The target was V-type ATP synthase subunit F from the candidate phyla of Bacteria.

Target sequence: MTIAIVGEEKSILGFKALGVESFFVKEEKDIEAMASKIKEKEVGIIFLMQQTFEKFKSQFDFLFQQALPAVLVVPSAFATEKTNFLKETLERALGTDKINLS

Starting minibinder sequence: MTELERAHREGREEYERVLKEVEGKSPEEALRIIFESEIRHAKRLIEVYKKIGDEEGLREAKRALAFLEEAFNRIFNPN

In silico complex, binder last:
Amino acid sequence: MTIAIVGEEKSILGFKALGVESFFVKEEKDIEAMASKIKEKEVGIIFLMQQTFEKFKSQFDFLFQQALPAVLVVPSAFATEKTNFLKETLERALGTDKINLS
Amino acid sequence: MTELERAHREGREEYERVLKEVEGKSPEEALRIIFESEIRHAKRLIEVYKKIGDEEGLREAKRALAFLEEAFNRIFNPN
């Protein structure tokens, strides 16, 4: 299962090390580039940071007009440096499964 | 408006309500509510795609549901 996280670089840079596909969005053209890559990488689930979603709401509309990938818009507070909740969540969703279970 | 277009609109509207609902809740409670909303949406799309005979859409909605259910289980029922 390929999981992606979408947001501003400052908010999501720390998730790259987890093996999550990271899409840094600063302007509208970044969303178009993301749309191409989602299909190429066969992304199954997107965690979309709420602040980024609200800033580019109409540009993300295409995600809500298709069934795949599944889109979870998550509060930006989940990714604060003082809480590791989103990091732990993504680790659980990805699993450490291939290292520990095979 | 087609049934499929209505289903997508309703899912988008539900997302906005859910984001307001989860304000002030714990991160775990908020995420559970968000996941459950998306699971309901995927199930709704499956029913719509079946009804209109859209085989590609049906396959995609079933895959999305499978991914959501797998992730939900891993997150909320860890070993």

All structures and binding effects described here were predicted by computation, and none was measured in a laboratory.

The first mutant, R12N+P27W+A61M, altered all three binder helices. R12 had formed a salt bridge with target D61, P27 had rested on target F78 and F85, and A61 had grazed target A67. Due to these replacements, the predicted interaction was severely undermined, and the starting design remained the incumbent. N12 traded the salt bridge for a hydrogen bond to the target's F64 backbone. W27 made broad contact, but binder L31 lost both phenylalanines, suggesting that the tryptophan displaced existing packing.

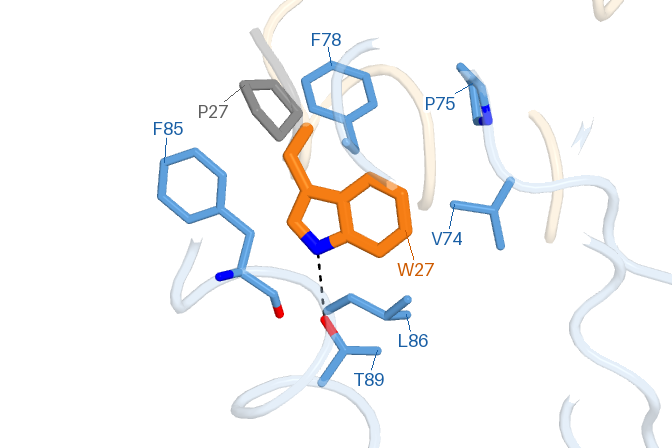
P27W near target F78, F85 and T89, with the old side chain gray, the new one orange and target residues blue. These views use one predicted model apiece and draw its polar contacts as dashes; the discussion ignores those that don't recur across predictions.

In H8R+Y15E+I34A, the original H8 had hydrogen-bonded to the target's F64 backbone, Y15 had touched target F64, L72 and V73, and I34 had met target L72 and P75. Upon replacement, the complex was predicted to form less readily. R8 bonded to the target's Q65 backbone instead, E15 kept only V73, and A34 scarcely reached L72. Thinner coverage of this hydrophobic surface may have been responsible.

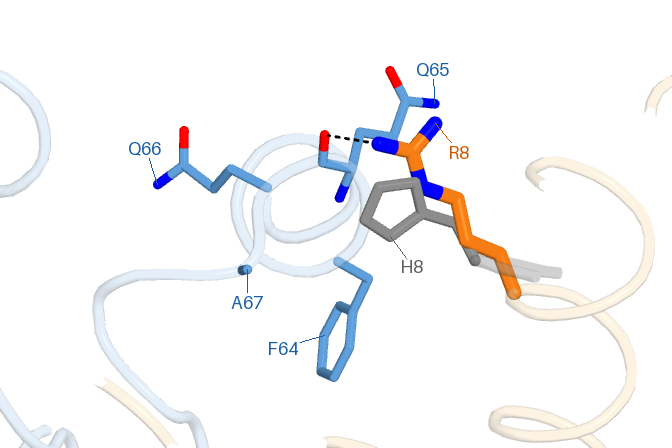
H8R beside target F64, Q65 and Q66.

E38W+A71F+R74D changed E38, which lay against target L72, A71, which was barely engaged, and R74, which hydrogen-bonded to the target backbone at A93 and L94. This variant engaged the modelled target less strongly than the incumbent did. Both new rings found extensive hydrophobic contacts, but D74 lost the hydrogen bonds, and binder R63 and F67 left target L68. The added bulk possibly disturbed neighboring packing.

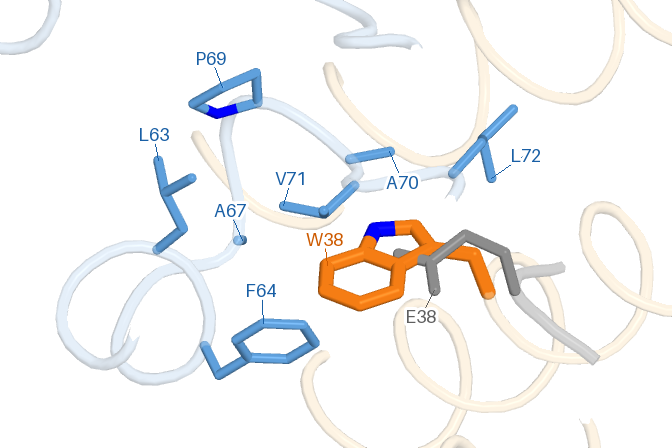
E38W among target F64, A70, V71 and L72.

F35W+A71V enlarged F35, seated on target F47 and L72 from helix 2, and A71, which skimmed target M1, I45 and A93 from helix 3. These hydrophobic replacements left predicted binding about as it was and were not retained. W35 kept both partners, and V71 met target I3, I45 and A93. Both sites apparently tolerated modest growth.

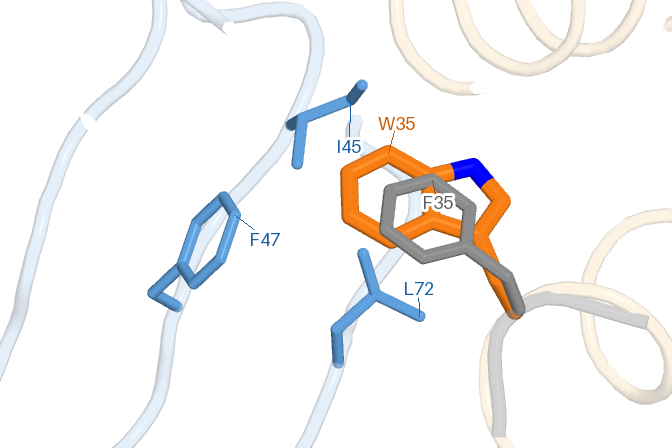
F35W beside target I45, F47 and L72.

I34Q+F67N+R74I replaced I34 at target L72 and P75, F67 at target M1, G44, I45 and L68, and R74 at target A93 and L94. Weaker binding was computed for this mutant. Q34 exchanged its packing for a hydrogen bond to the target's V73 backbone, N67 kept only M1 and I45, and I74 touched target A93, K98 and I99. The two amides were probably poor substitutes for nonpolar side chains.

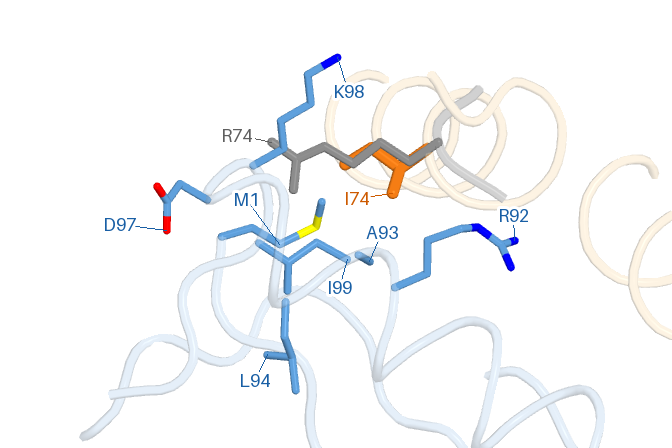
R74I near target A93, K98 and I99.

F35M+R63Q+L68W affected binder F35 and L68, which flanked target L72, and R63, which touched target L68. Due to this combination, the predicted interaction was greatly undermined. No reliable docking arrangement emerged, so contacts could not explain the result, although a tryptophan might have been too large for position 68.

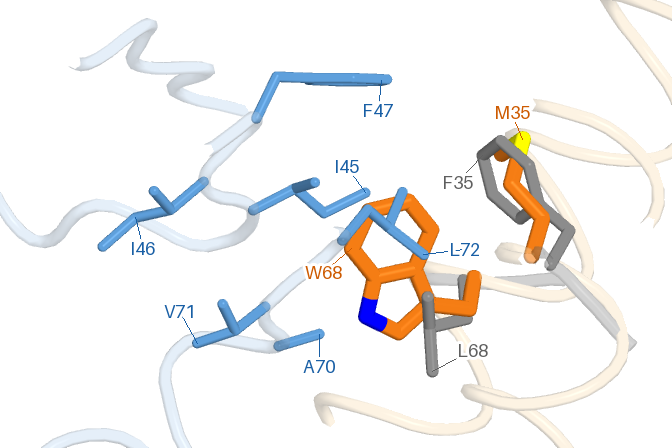
L68W and F35M laid onto the earlier design's pose, near target F47, A70 and L72.

Before L31V+E60D+L68I, binder L31 touched target F78, F85 and T89, E60 touched target L68, and binder L68 touched target A70 and L72. Upon these replacements, the modelled complex formed about as readily, and the incumbent stayed. V31 kept both phenylalanines, D60 kept its partner, and I68 kept A70. Preserving each side chain's character seemingly made the lost contacts tolerable.

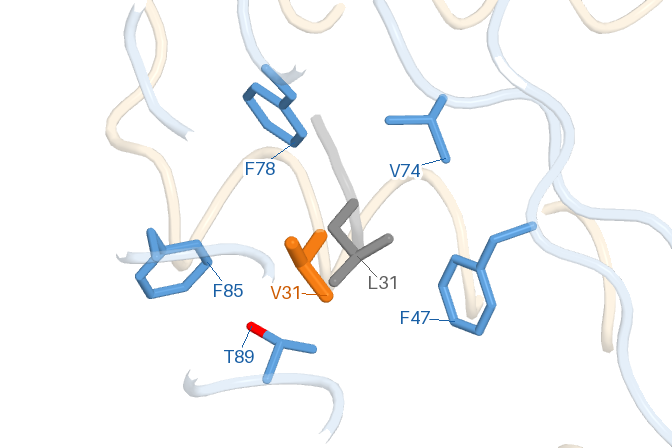
L31V near target F78, F85 and T89.

L19I+E28F+A61V involved L19 on target Q50 and V73, E28 on target F85, and A61 at the edge of target A67. This variant was predicted to engage the target far less strongly than the incumbent did. F28 and V61 contacted F85 and A67, respectively, but I19 largely withdrew, and binder R63 and F67 lost target L68. Branching close to the backbone may have fitted poorly at 19 or 61.

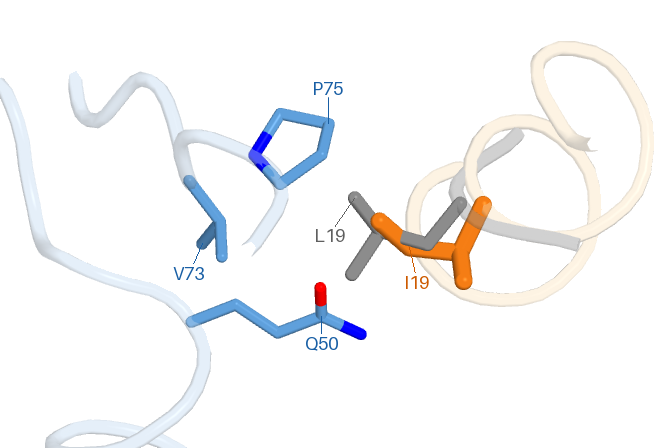
L19I beside target Q50, V73 and P75.

L31S+A64R+F67K altered L31 at the target's F78/F85 pair, A64 just short of target A67, L68 and A70, and F67 around target I45. These polar replacements weakened predicted binding. R64 hydrogen-bonded to the target backbone at Q66 and A67, but S31 kept only F85, and K67 only G44 and I45. The new bonds probably could not repay the lost hydrophobic burial.

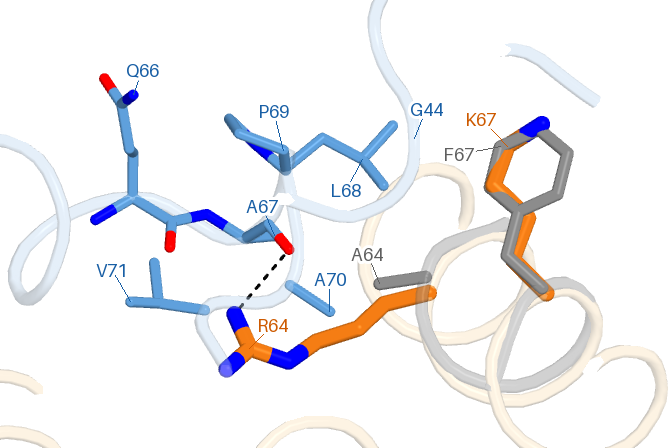
F67K and A64R near target G44, Q66, A67 and A70.

I34R+F35K changed adjacent helix 2 residues that together covered target F47, L72 and P75. Much weaker binding was computed for this mutant. R34 still reached L72, but K35 had no persistent partner, and binder L31 lost target F78 and T89. Positive charges likely suited this nonpolar patch poorly.

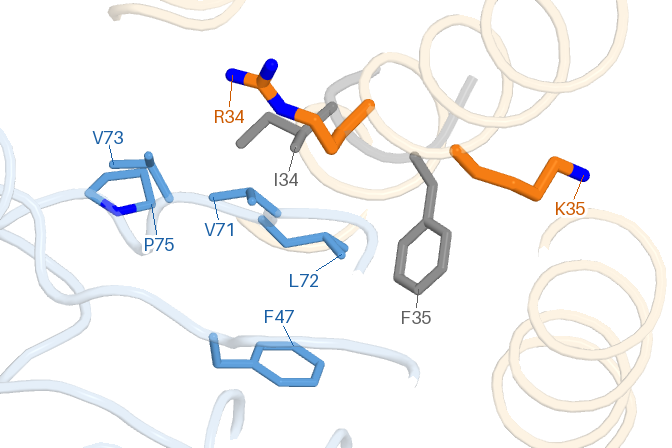
I34R and F35K near target F47, L72 and P75.

E38R+E60N+E70K removed three binder glutamates, which had touched target L72, L68 and M1, respectively. Due to these replacements, the predicted interaction was reinforced, and the mutant became the incumbent. R38 and N60 kept the same partners, K70 had no steady one, and binder L68 gained target I45. These small shifts did not explain the gain, though reduced negative charge may have contributed.

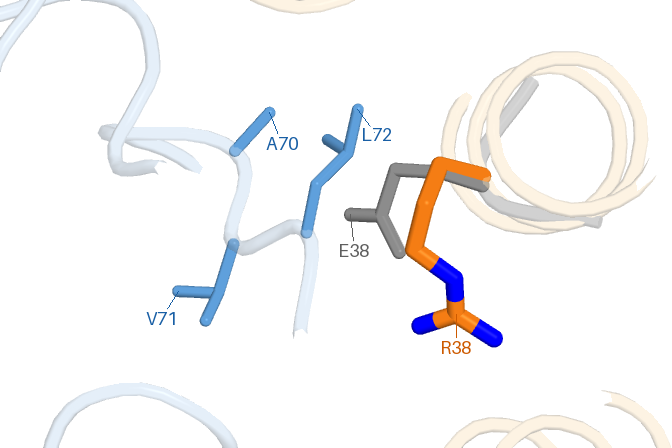
E38R beside target A70, V71 and L72.

L31M+F35Y, built on this new incumbent, changed L31 at target F78, F85 and T89 and F35 at target F47 and L72. Upon replacement, the complex was predicted to form less readily. M31 lost only T89, and Y35 kept both partners. The contacts offered little explanation, but burying the tyrosine hydroxyl could have been costly.

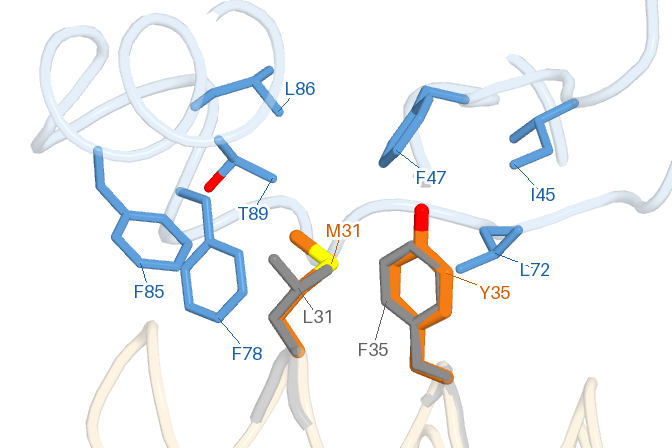
L31M and F35Y near target F47, L72, F78 and F85.

E28I+L31K replaced two helix 2 residues that shared target F85. The variant engaged the modelled target less strongly than the incumbent did. I28 made no lasting contact, while K31 touched target F85 and T89 but not F78. A charged amine was plausibly unwelcome beside this hydrophobic surface.

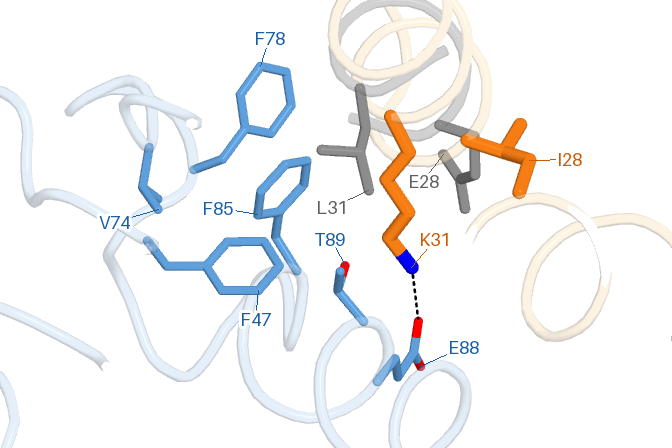
L31K and E28I near target F78, F85 and T89.

A30M+L31K+Y49F altered L31 again, along with A30 and Y49, which only brushed target F78 and A67, respectively. These helix 2 replacements weakened predicted binding. M30 settled against F78, F49 stayed marginal, and K31 kept all three of leucine's partners while hydrogen-bonding to target T89. The likely penalty was therefore partial burial of the lysine charge rather than lost contact.

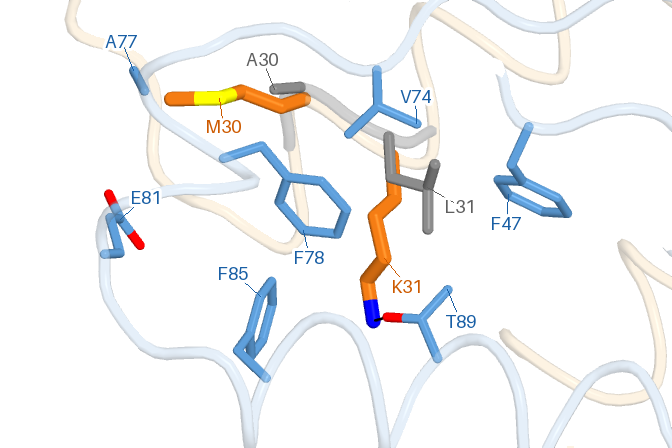
L31K and A30M near target F78, F85 and T89.

H8F+R74Y replaced H8, then hydrogen-bonded to the target backbone at F64 and Q65, and R74, similarly bonded at target A93 and L94. Tighter binding was computed for this mutant, which became the incumbent. F8 lay against target Q65 and Q66, and Y74 against target I99. Aromatic packing at one or both sites apparently outweighed the lost hydrogen bonds.

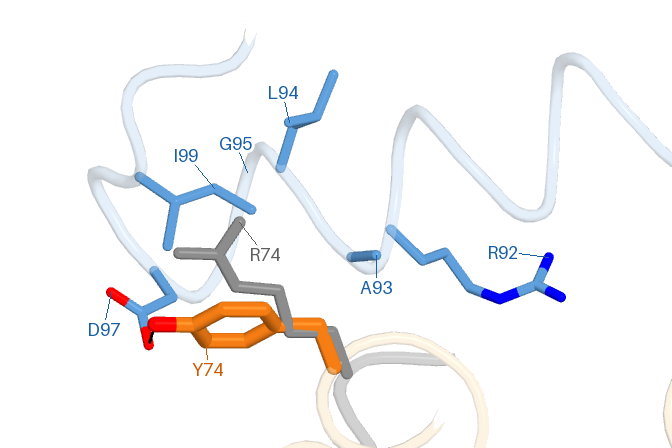
R74Y near target A93, L94 and I99.

F8W+F35H+F67R changed three binder phenylalanines: F8 on target Q65 and Q66, F35 on target F47 and L72, and F67, now spanning target M1 to I3, G44, I45 and L101. Due to these replacements, the predicted interaction was heavily undermined. W8 kept only Q65, H35 only L72, and R67 only M1 and I45. Polar side chains at 35 and 67 again seemed unable to replace the buried rings.

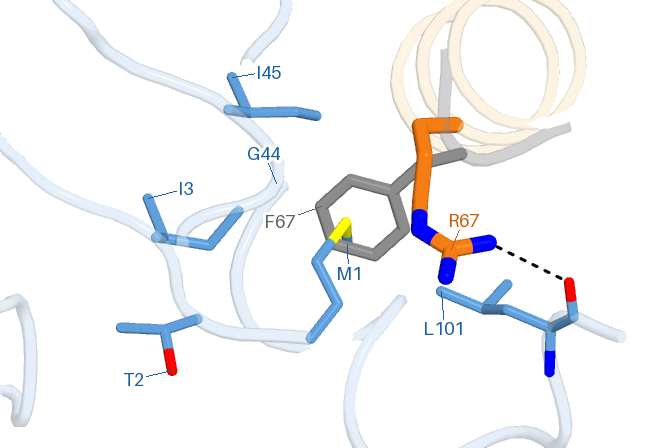
F67R among target M1, I3, I45 and L101.

In E28F+L45E+I75T, the original binder residues had touched target F85, A67 and T89, respectively. Upon replacement, the modelled complex formed far less readily. F28 and T75 kept their partners, while E45 drew back from A67. So small a change in contacts did not account for the loss, though polarity at 45 or 75 may have disturbed the binder's own packing.

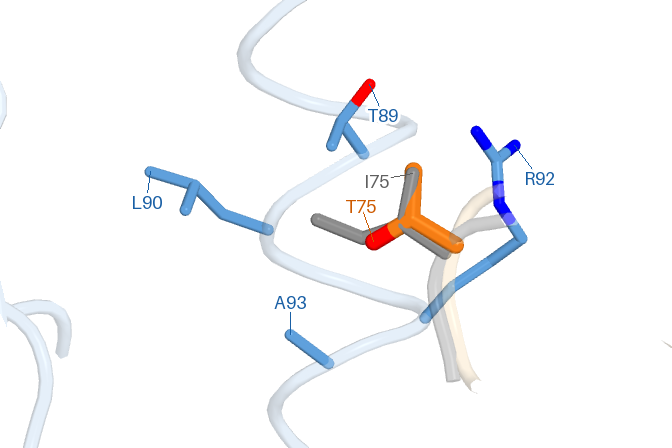
I75T beside target T89, R92 and A93.

Y15A+R38E+Y74R shortened Y15, which touched target L72 and V73, and restored the starting residues in place of R38 on target L72 and Y74 on target I99. This variant was predicted to engage the target more strongly than the incumbent did and succeeded it. A15 had no steady contact, E38 kept L72, and R74 returned to target A93. Binder F8 gained target F64 and E16 gained target F53, so removing the tyrosine at 15 may have let helix 1 settle better.

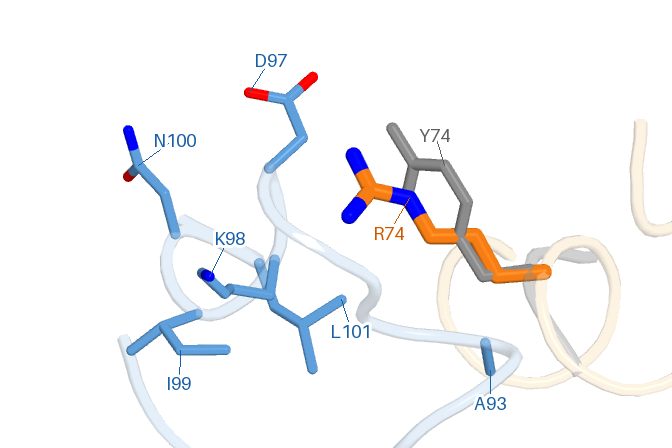
Y74R near target A93, K98 and I99.

That mutant was the best overall. It carried H8F+Y15A+E60N+E70K, had a confidently modelled interface, and was predicted to bind far better than the starting design.

Final sequence: MTELERAFREGREEAERVLKEVEGKSPEEALRIIFESEIRHAKRLIEVYKKIGDEEGLRNAKRALAFLEKAFNRIFNPN

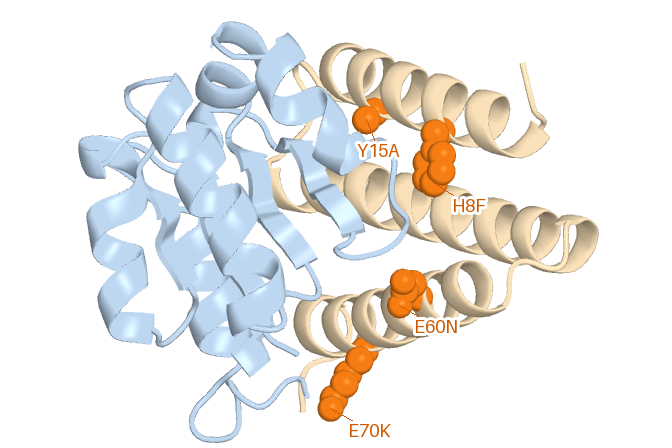
The final complex, with the target pale blue, the binder pale orange and side chains that differ from the start as orange spheres.

Every mutant combined replacements, so individual preferences were inferences. The predictions favored a hydrophobic center on the binder: leucine or valine at 31 against target F78 and F85, isoleucine at 34 against target L72, phenylalanine or tryptophan at 35 against target F47 and L72, phenylalanine at 67 around target I45, and leucine or isoleucine at 68 against target A70. Around it, the best design kept L19, P27, L45 and I75, placed F8 on target F64 to Q66, and held salt bridges from R12 and E16 to target D61 and K57. Alanine sufficed at binder position 15, and nonacidic residues at 60 and 70 accompanied improvement. The predictions disfavored polar or charged side chains at 31, 34, 35 and 67, and mutants with tryptophan at 27, 38 or 68 fared poorly, even where the ring added contacts.